The surface that the binder covered on DNA-directed RNA polymerase subunit Rpo11 was formed mainly by two helices and the edge of a neighbouring sheet. Leucines, phenylalanines and other nonpolar side chains ran along it, bordered by acidic and polar residues. The binder was a helical miniprotein of 93 residues. Nothing here was measured: every structure and every effect on binding was computed.

Target sequence: MKLTVVEETKTKMVFSIEGETHTFCNLLKEEIRNVKGVEISVYKIDHPLVGVPKFQVETKGVEPRKAVKEALKSIQKMSKDFAKQAAKL

Starting binder: GEKEEKEKKEFLEFLDELEEKLEEEGFSEDDIENVKLLKDMVKKYEIDEAGLFLKFLKKNAKSLSDAAKITKMILMFVIVQIMPDTIKALEKL

Structure prediction before any mutation:
Amino acid sequence: MKLTVVEETKTKMVFSIEGETHTFCNLLKEEIRNVKGVEISVYKIDHPLVGVPKFQVETKGVEPRKAVKEALKSIQKMSKDFAKQAAKL
Amino acid sequence: GEKEEKEKKEFLEFLDELEEKLEEEGFSEDDIENVKLLKDMVKKYEIDEAGLFLKFLKKNAKSLSDAAKITKMILMFVIVQIMPDTIKALEKL
């Protein structure tokens, strides 16, 4: 598993995540889009068989790297919240 | 085993019906996509917790809106369990 930052400015970050599929990429894309200040959140997989997912995040008023980290925190929080509630069943 | 396969089949049937109801009631494309993604994950990864997910949904979803929110929570739980190396890589950004 390898994450590579291809480009990064104060308002744009392009990164790739080796070995991931459309399922995770769609979910991460959506959660990044939900972060305040994110204007663009997209990904593509250039080669259907061997392509590496490449994300592009563009922001205003927040750094793209921080926006990606906030999306990750949200994913982990929802997971933890489910686990806590399911333990009470 | 037979128990896990039966529970998986029942959960997938529930999600099929939920997806249809969300479409009929005009829920967002994101809500509908979350149901589709969870179905794909359950089919792909041999999830043993399908019975738990179904029980949780039936007990806690009082509306279609509740069901959509809970579906997203379950999807996030599944992703975190199956993809720990990806989560770790993202934490290091």
């Amino acid at each position: 598993m390898k994450l590579t930052v291809v480009e990064e400015t104060k308002t744009k970050m392009v990164f790739s995540i080796e070995g991931e599929t459309h399922t995770f990429c769609n979910l991460l894309k959506e959660e990044i889009r939900n972060v305040k200040g994110v204007e663009i959140s997209v990904y593509k997989i250039d080669h259907p068989l061997v392509g590496v997912p490449k994300f592009q995040v563009e922001t205003k008023g927040v750094e793209p790297r921080k926006a990606v980290k906030e999306a990750l925190k949200s994913i982990q929080k929802m997971s933890k919240d489910f686990a806590k509630q399911a333990a009470k069943l | 085993g037979e128990k896990e396969e039966k529970e998986k089949k029942e959960f997938l049937e529930f999600l099929d019906e939920l997806e249809e109801k969300l479409e009929e009631e005009g829920f967002s494309e994101d809500d509908i996509e979350n149901v589709k993604l969870l179905k794909d994950m359950v089919k792909k990864y041999e999830i043993d917790e399908a019975g738990l997910f179904l029980k949780f949904l039936k007990k806690n979803a009082k509306s279609l809106s509740d069901a959509a929110k809970i579906t997203k929570m379950i999807l996030m739980f599944v992703i975190v369990q199956i993809m720990p190396d990806t989560i770790k890589a993202l934490e290091k950004l």

The binder's fourth helix lay across the middle of the site, over target F24, L27, I75 and F82. Its fifth helix reached target L3 and L72, its third covered the stretch from target F82 to L89, and its second ran beside target T23 and E30. Each mutant was made from, and compared with, the best design up to that point, called the parent.

## Mutant 1: L52Y, E91N

What L52Y and E91N did, in essence, was sharply reduce predicted binding. Binder Y52 gained a hydrogen bond to the backbone of target A86, but the shorter N91 lost the glutamate's hydrogen bond to target Q76 and only grazed L72. Either change could have been responsible, and neither was kept.

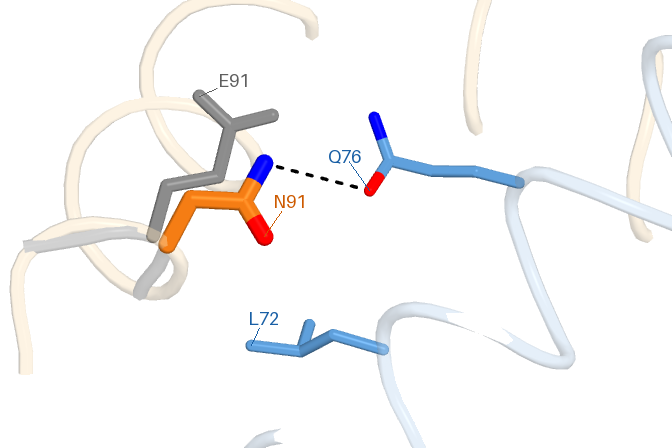
E91N beside target L72 and Q76, with the old side chain gray, the new one orange and target residues blue. Each close-up shows one of several predicted models, with close polar atoms joined by dashes; a bond that most other predictions lack is treated as absent in the text.

## Mutant 2: K44Y, K72V, V80L, A89W

The computed verdict on K44Y, K72V, V80L and A89W was strongly unfavorable. Valine could not replace the salt bridge from binder K72 to target E31. The bulkier L80 and W89 found no new partners, while nearby binder residues lost contact with target F24, L28 and L72, perhaps through crowding. The parent stood.

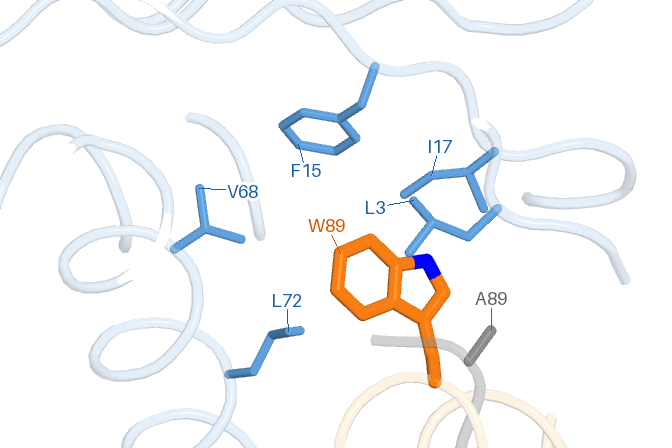
A89W with target L3, F15, I17, V68 and L72.

## Mutant 3: K21E, T71V

Relative to the parent, K21E and T71V did essentially nothing to predicted binding. Neither position engaged the target consistently before or after, and the changes were dropped.

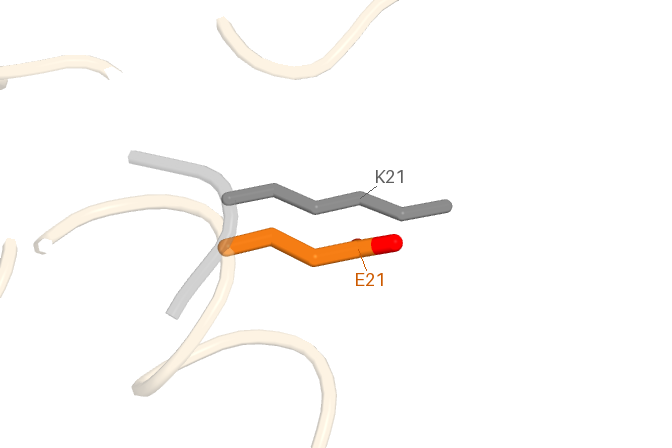
K21E, with no target residue near enough to be drawn.

## Mutant 4: K44E, M83F, A89L, E91L

The model indicated that K44E, M83F, A89L and E91L strengthened the interface. Binder F83 lay against target E20 as well as F24, and binder L89 reached target M1 and K2, where alanine had met only L3. Binder L91 stayed on target L72 without the hydrogen bond to Q76, and E44 merely brushed target T23. Broader nonpolar contact probably outweighed the lost bond, though no change was isolated. All four passed into the new parent.

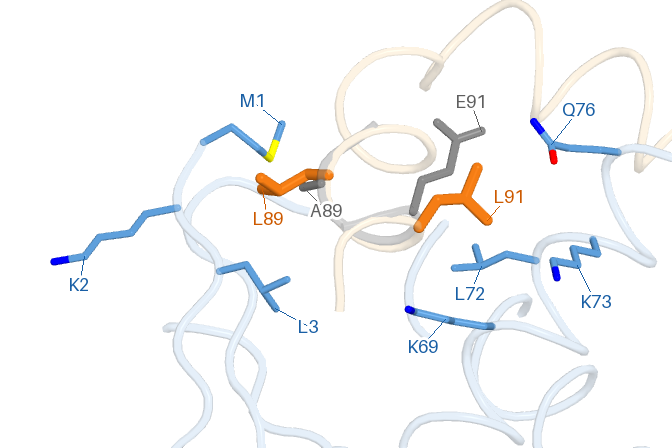
E91L and A89L with target residues including M1, K2, L3, L72 and Q76.

## Mutant 5: M73Y, L75W, L91E, K92E

The net effect of M73Y, L75W, L91E and K92E was to lower predicted binding. Binder Y73 traded target F82 for M78, possibly giving up a useful hydrophobic contact. Binder W75 added target T23 and E91 recovered the hydrogen bond to target Q76, but these gains did not rescue the set, which was discarded.

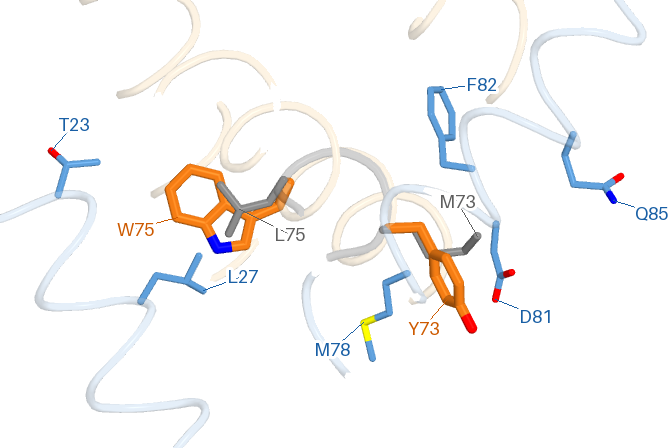
M73Y and L75W with target residues including T23, L27, M78 and F82.

## Mutant 6: I79M

When I79M was modelled, the verdict was favorable. The isoleucine had rested on target F24 and L27; methionine kept both and extended to L28 and I75. Its longer, unbranched chain appeared to reach further into the nonpolar groove between the target helices. This mutant became the parent.

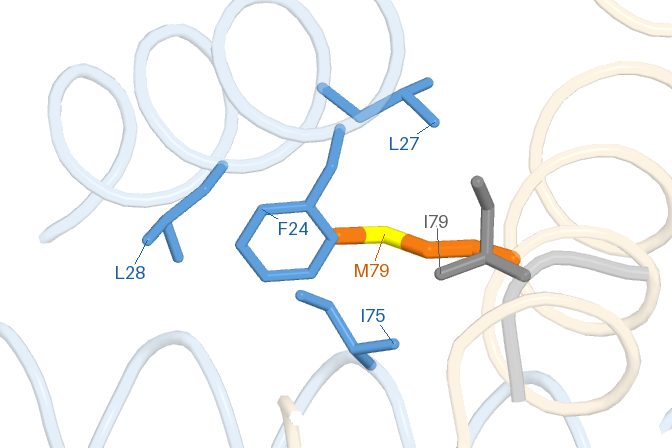
I79M among target F24, L27, L28 and I75.

## Mutant 7: G1S

Compared with the parent, G1S made almost no difference to predicted binding. The binder's first residue had no lasting contact with the target in either form, and the parent was retained.

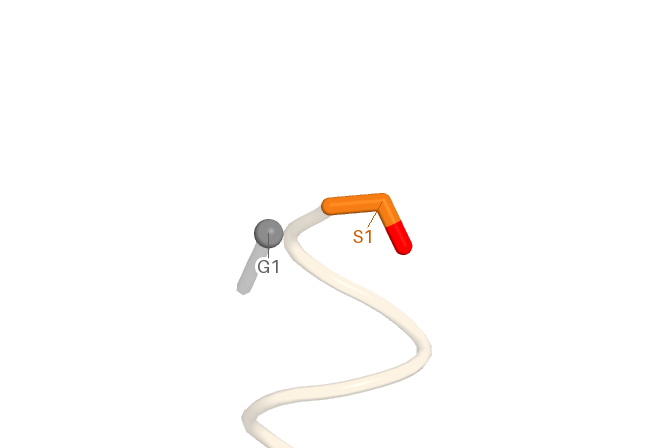
G1S, with no target residue within drawing range.

## Mutant 8: G1S, L37D

According to the model, G1S with L37D strengthened the interface, and both were carried forward. Since G1S alone had been neutral, L37D was the likely cause, but the contacts did not explain why. Aspartate touched target L27, as leucine had, and brought a negative charge near target E30. Binder D30 ceased to crowd that glutamate, so one apparent repulsion replaced another.

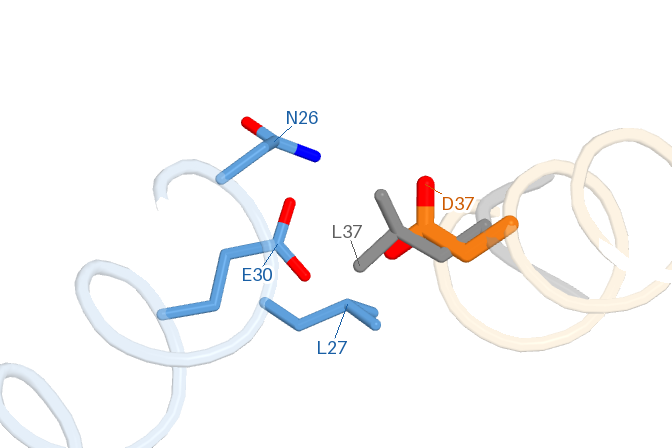
L37D beside target N26, L27 and E30.

## Mutant 9: E33Q, L90F

What E33Q and L90F did was reduce predicted binding. Binder Q33 removed a negative charge beside target E30, and F90 added target L28 to the leucine's partners, L3, F15, I17, F24 and L72. Neither shift looked harmful, although the ring may have been too large for a pocket already filled. The pair was rejected.

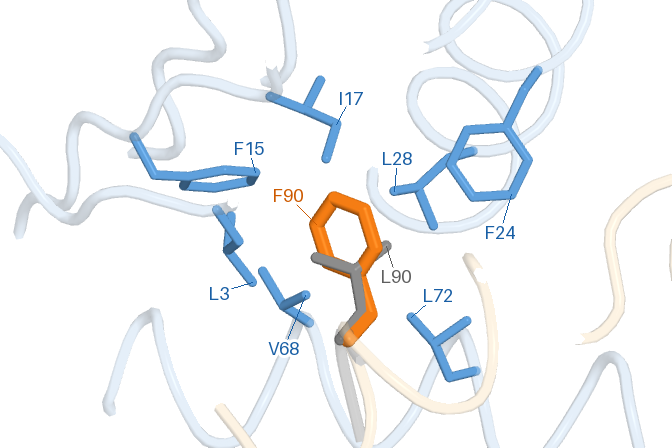
L90F among target L3, F15, I17, F24, L28, V68 and L72.

## Mutant 10: E44L, F77N

E44L and F77N together were judged inconsequential for predicted binding. Binder L44 lost the hydrogen bond that E44 by then made to target T23. Binder N77 left target A83 but stayed against F82 and hydrogen-bonded to the side chain and backbone of S79. The new bonds may have offset the losses; the parent was unchanged.

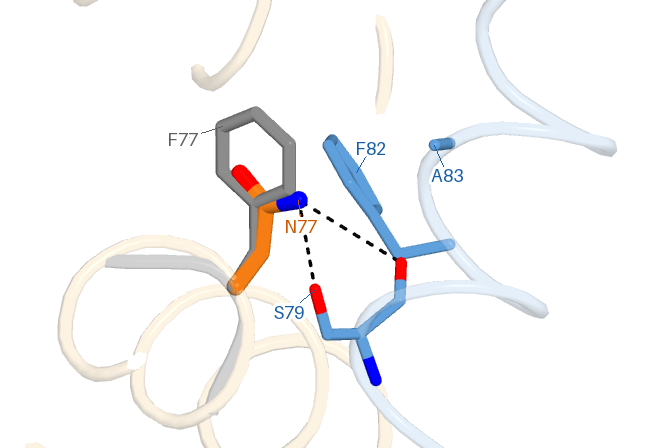
F77N beside target S79, F82 and A83.

## Mutant 11: E10A, E33N

Set against the parent, E10A and E33N left predicted binding much as it was. Binder position 10 lay outside the interface, and N33 withdrew from target E30, shedding a contact along with a possible repulsion. Neither change was adopted.

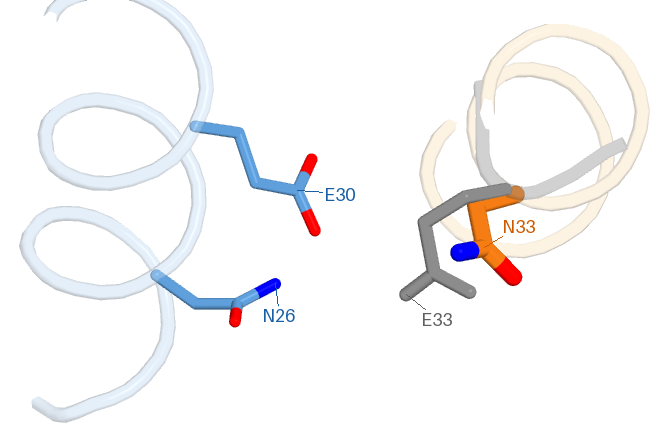
E33N near target N26 and E30.

## Mutant 12: M79R

The model showed M79R greatly weakening the interface. Methionine had nestled among target F24, L27, L28 and I75, whereas arginine only skimmed T23 and L27. Burying a charge in that oily groove was presumably too costly, and methionine was kept.

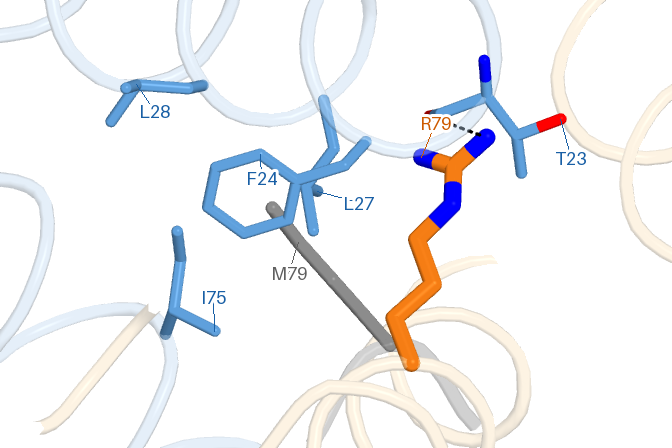
M79R with target T23, F24, L27, L28 and I75.

## Mutant 13: E33N, M73Y, T86I, L90I

Taken together, E33N, M73Y, T86I and L90I lowered predicted binding. Binder I86 gained target I17 but lacked the hydroxyl that had bonded to E20. Binder I90, branched closer to the backbone than leucine, lost target F15 and I17, and Y73 again left target F82. Because E33N had been tolerated earlier, suspicion fell on these three. None of the changes was kept.

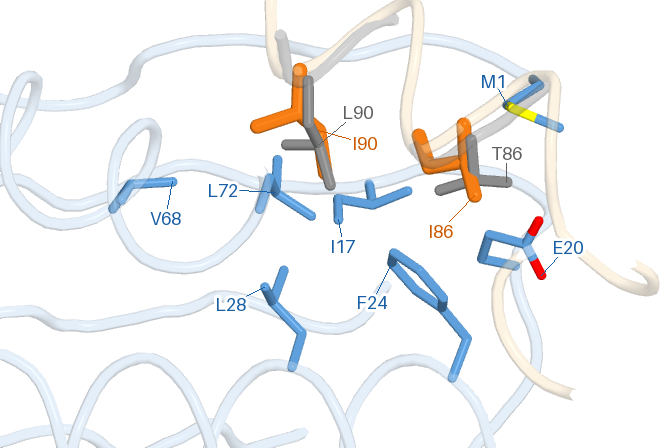
L90I and T86I with target residues including I17, E20, F24 and L72.

## Mutant 14: D30S, F77N, L91P, L93I

For D30S, F77N, L91P and L93I, the computed verdict was detrimental. Serine removed a salt bridge between binder D30 and target R33. Proline lost target L72 and may have distorted the fifth helix, since binder T86 also lost its hydrogen bond to target E20. Binder N77 again bonded to target S79, and I93 reached target M13, but the parent prevailed.

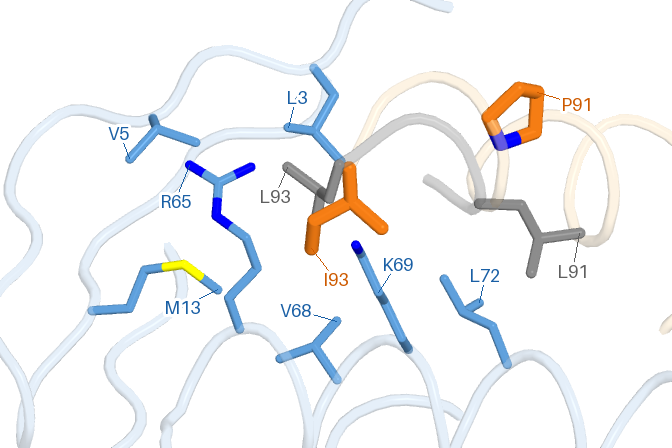
L93I and L91P with target residues including M13, V68, K69 and L72.

## Mutant 15: K59Y, I74W

Relative to the parent, K59Y and I74W reduced predicted binding severely. Binder Y59 lost the lysine's contact with target L89, while W74 met only target F82, as isoleucine had. So small a shift hardly explained the loss, though the tryptophan may have strained the binder's own packing. Both were discarded.

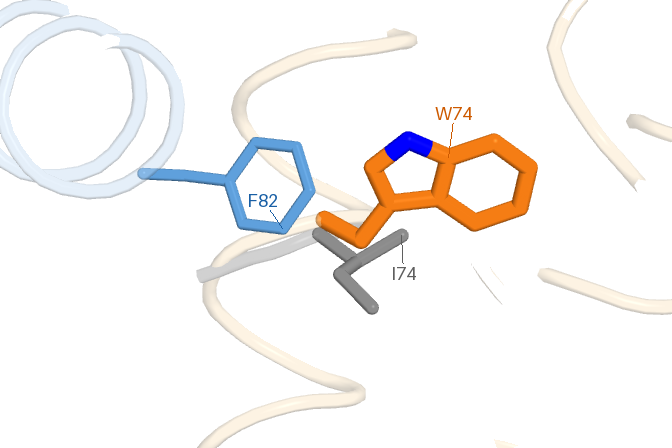
I74W beside target F82.

## Mutant 16: F56M, F77I

In the model, F56M and F77I weakened the interface greatly. Binder M56 lost target Q85 but kept F82, A86 and L89, and binder I77 retained all of the phenylalanine's partners. Removing two aromatic rings around target F82 plausibly loosened the fit even where contact persisted. The parent remained.

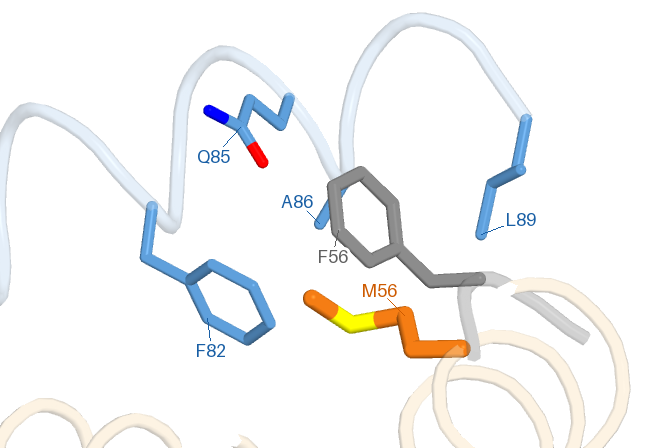
F56M with target F82, Q85, A86 and L89.

## Mutant 17: E44S, F83M, L89F, L91M

What E44S, F83M, L89F and L91M did was cut predicted binding steeply. Binder S44 lost the hydrogen bond to target T23, and M83 scarcely reached target E20 and F24, which the ring had covered. Binder F89 lost target K2, while M91 added target K73. Thinner coverage around target T23 and F24 was a plausible cause, and the set was rejected.

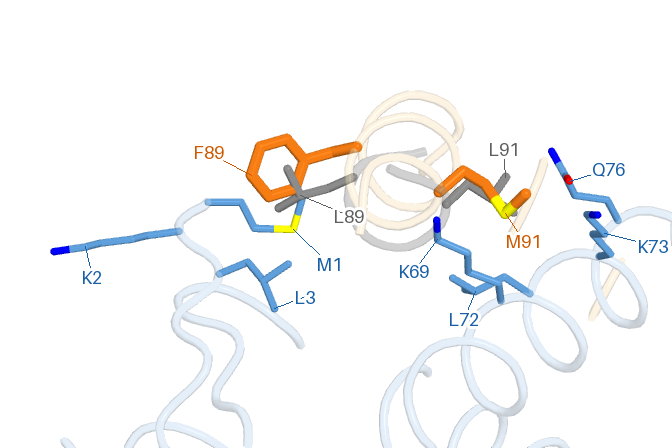
L91M and L89F with target residues including M1, K2, L3, L72 and K73.

## Mutant 18: M76R

M76R was modelled and found detrimental. Arginine kept the methionine's contacts with target E31, I75 and M78, added L27, and formed salt bridges to E30 and E31. These apparently did not repay the cost of stripping water from a charge beside nonpolar residues. Methionine stayed.

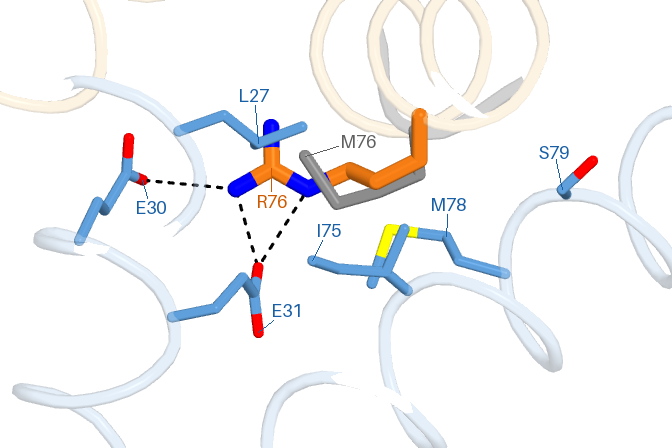
M76R among target L27, E30, E31, I75, M78 and S79.

## Mutant 19: E33H

Beside the parent, E33H did next to nothing to predicted binding. Histidine gave up both the contact and the charge clash with target E30, much as asparagine had, and was not adopted.

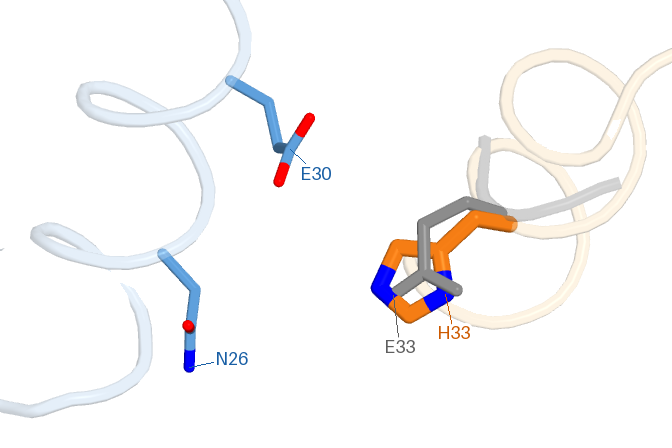
E33H near target N26 and E30.

## What the surface favored

The best design overall was mutant 8, carrying G1S, L37D, K44E, I79M, M83F, A89L and E91L. It was predicted to bind far better than the starting binder, with a confidently modelled interface.

Final binder: SEKEEKEKKEFLEFLDELEEKLEEEGFSEDDIENVKDLKDMVKEYEIDEAGLFLKFLKKNAKSLSDAAKITKMILMFVMVQIFPDTIKLLLKL

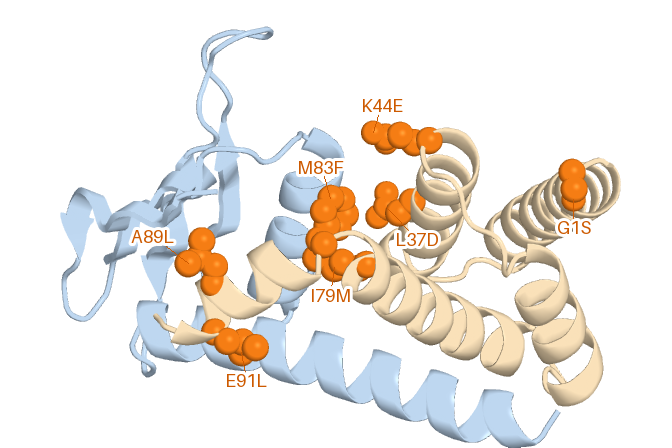
The final complex, with the target pale blue, the binder pale orange and side chains that differ from the start as orange spheres.

The predictions favored closely fitted nonpolar side chains along the binder's fourth and fifth helices. The clearest case was methionine at binder position 79, in the groove lined by target F24, L27, L28 and I75. On the weaker evidence of combined changes, they favored binder F83 over target F24, leucines at binder positions 89 to 91 toward target L3 and L72, and binder F56, M73 and I74 around target F82. Binder position 77 held phenylalanine, although a hydrogen-bonding asparagine was tolerated in one pairing.

At the rim, the favored design kept polar links from binder D30, E44, K72 and T86 to target R33, T23, E31 and E20, respectively. Aspartate was preferred to leucine at binder position 37 for unclear reasons, and position 33 was permissive. The predictions argued against arginine at binder positions 76 and 79, even where it made salt bridges, and more tentatively against proline in the fifth helix or bulky aromatic replacements at binder positions 73, 74, 89 and 90.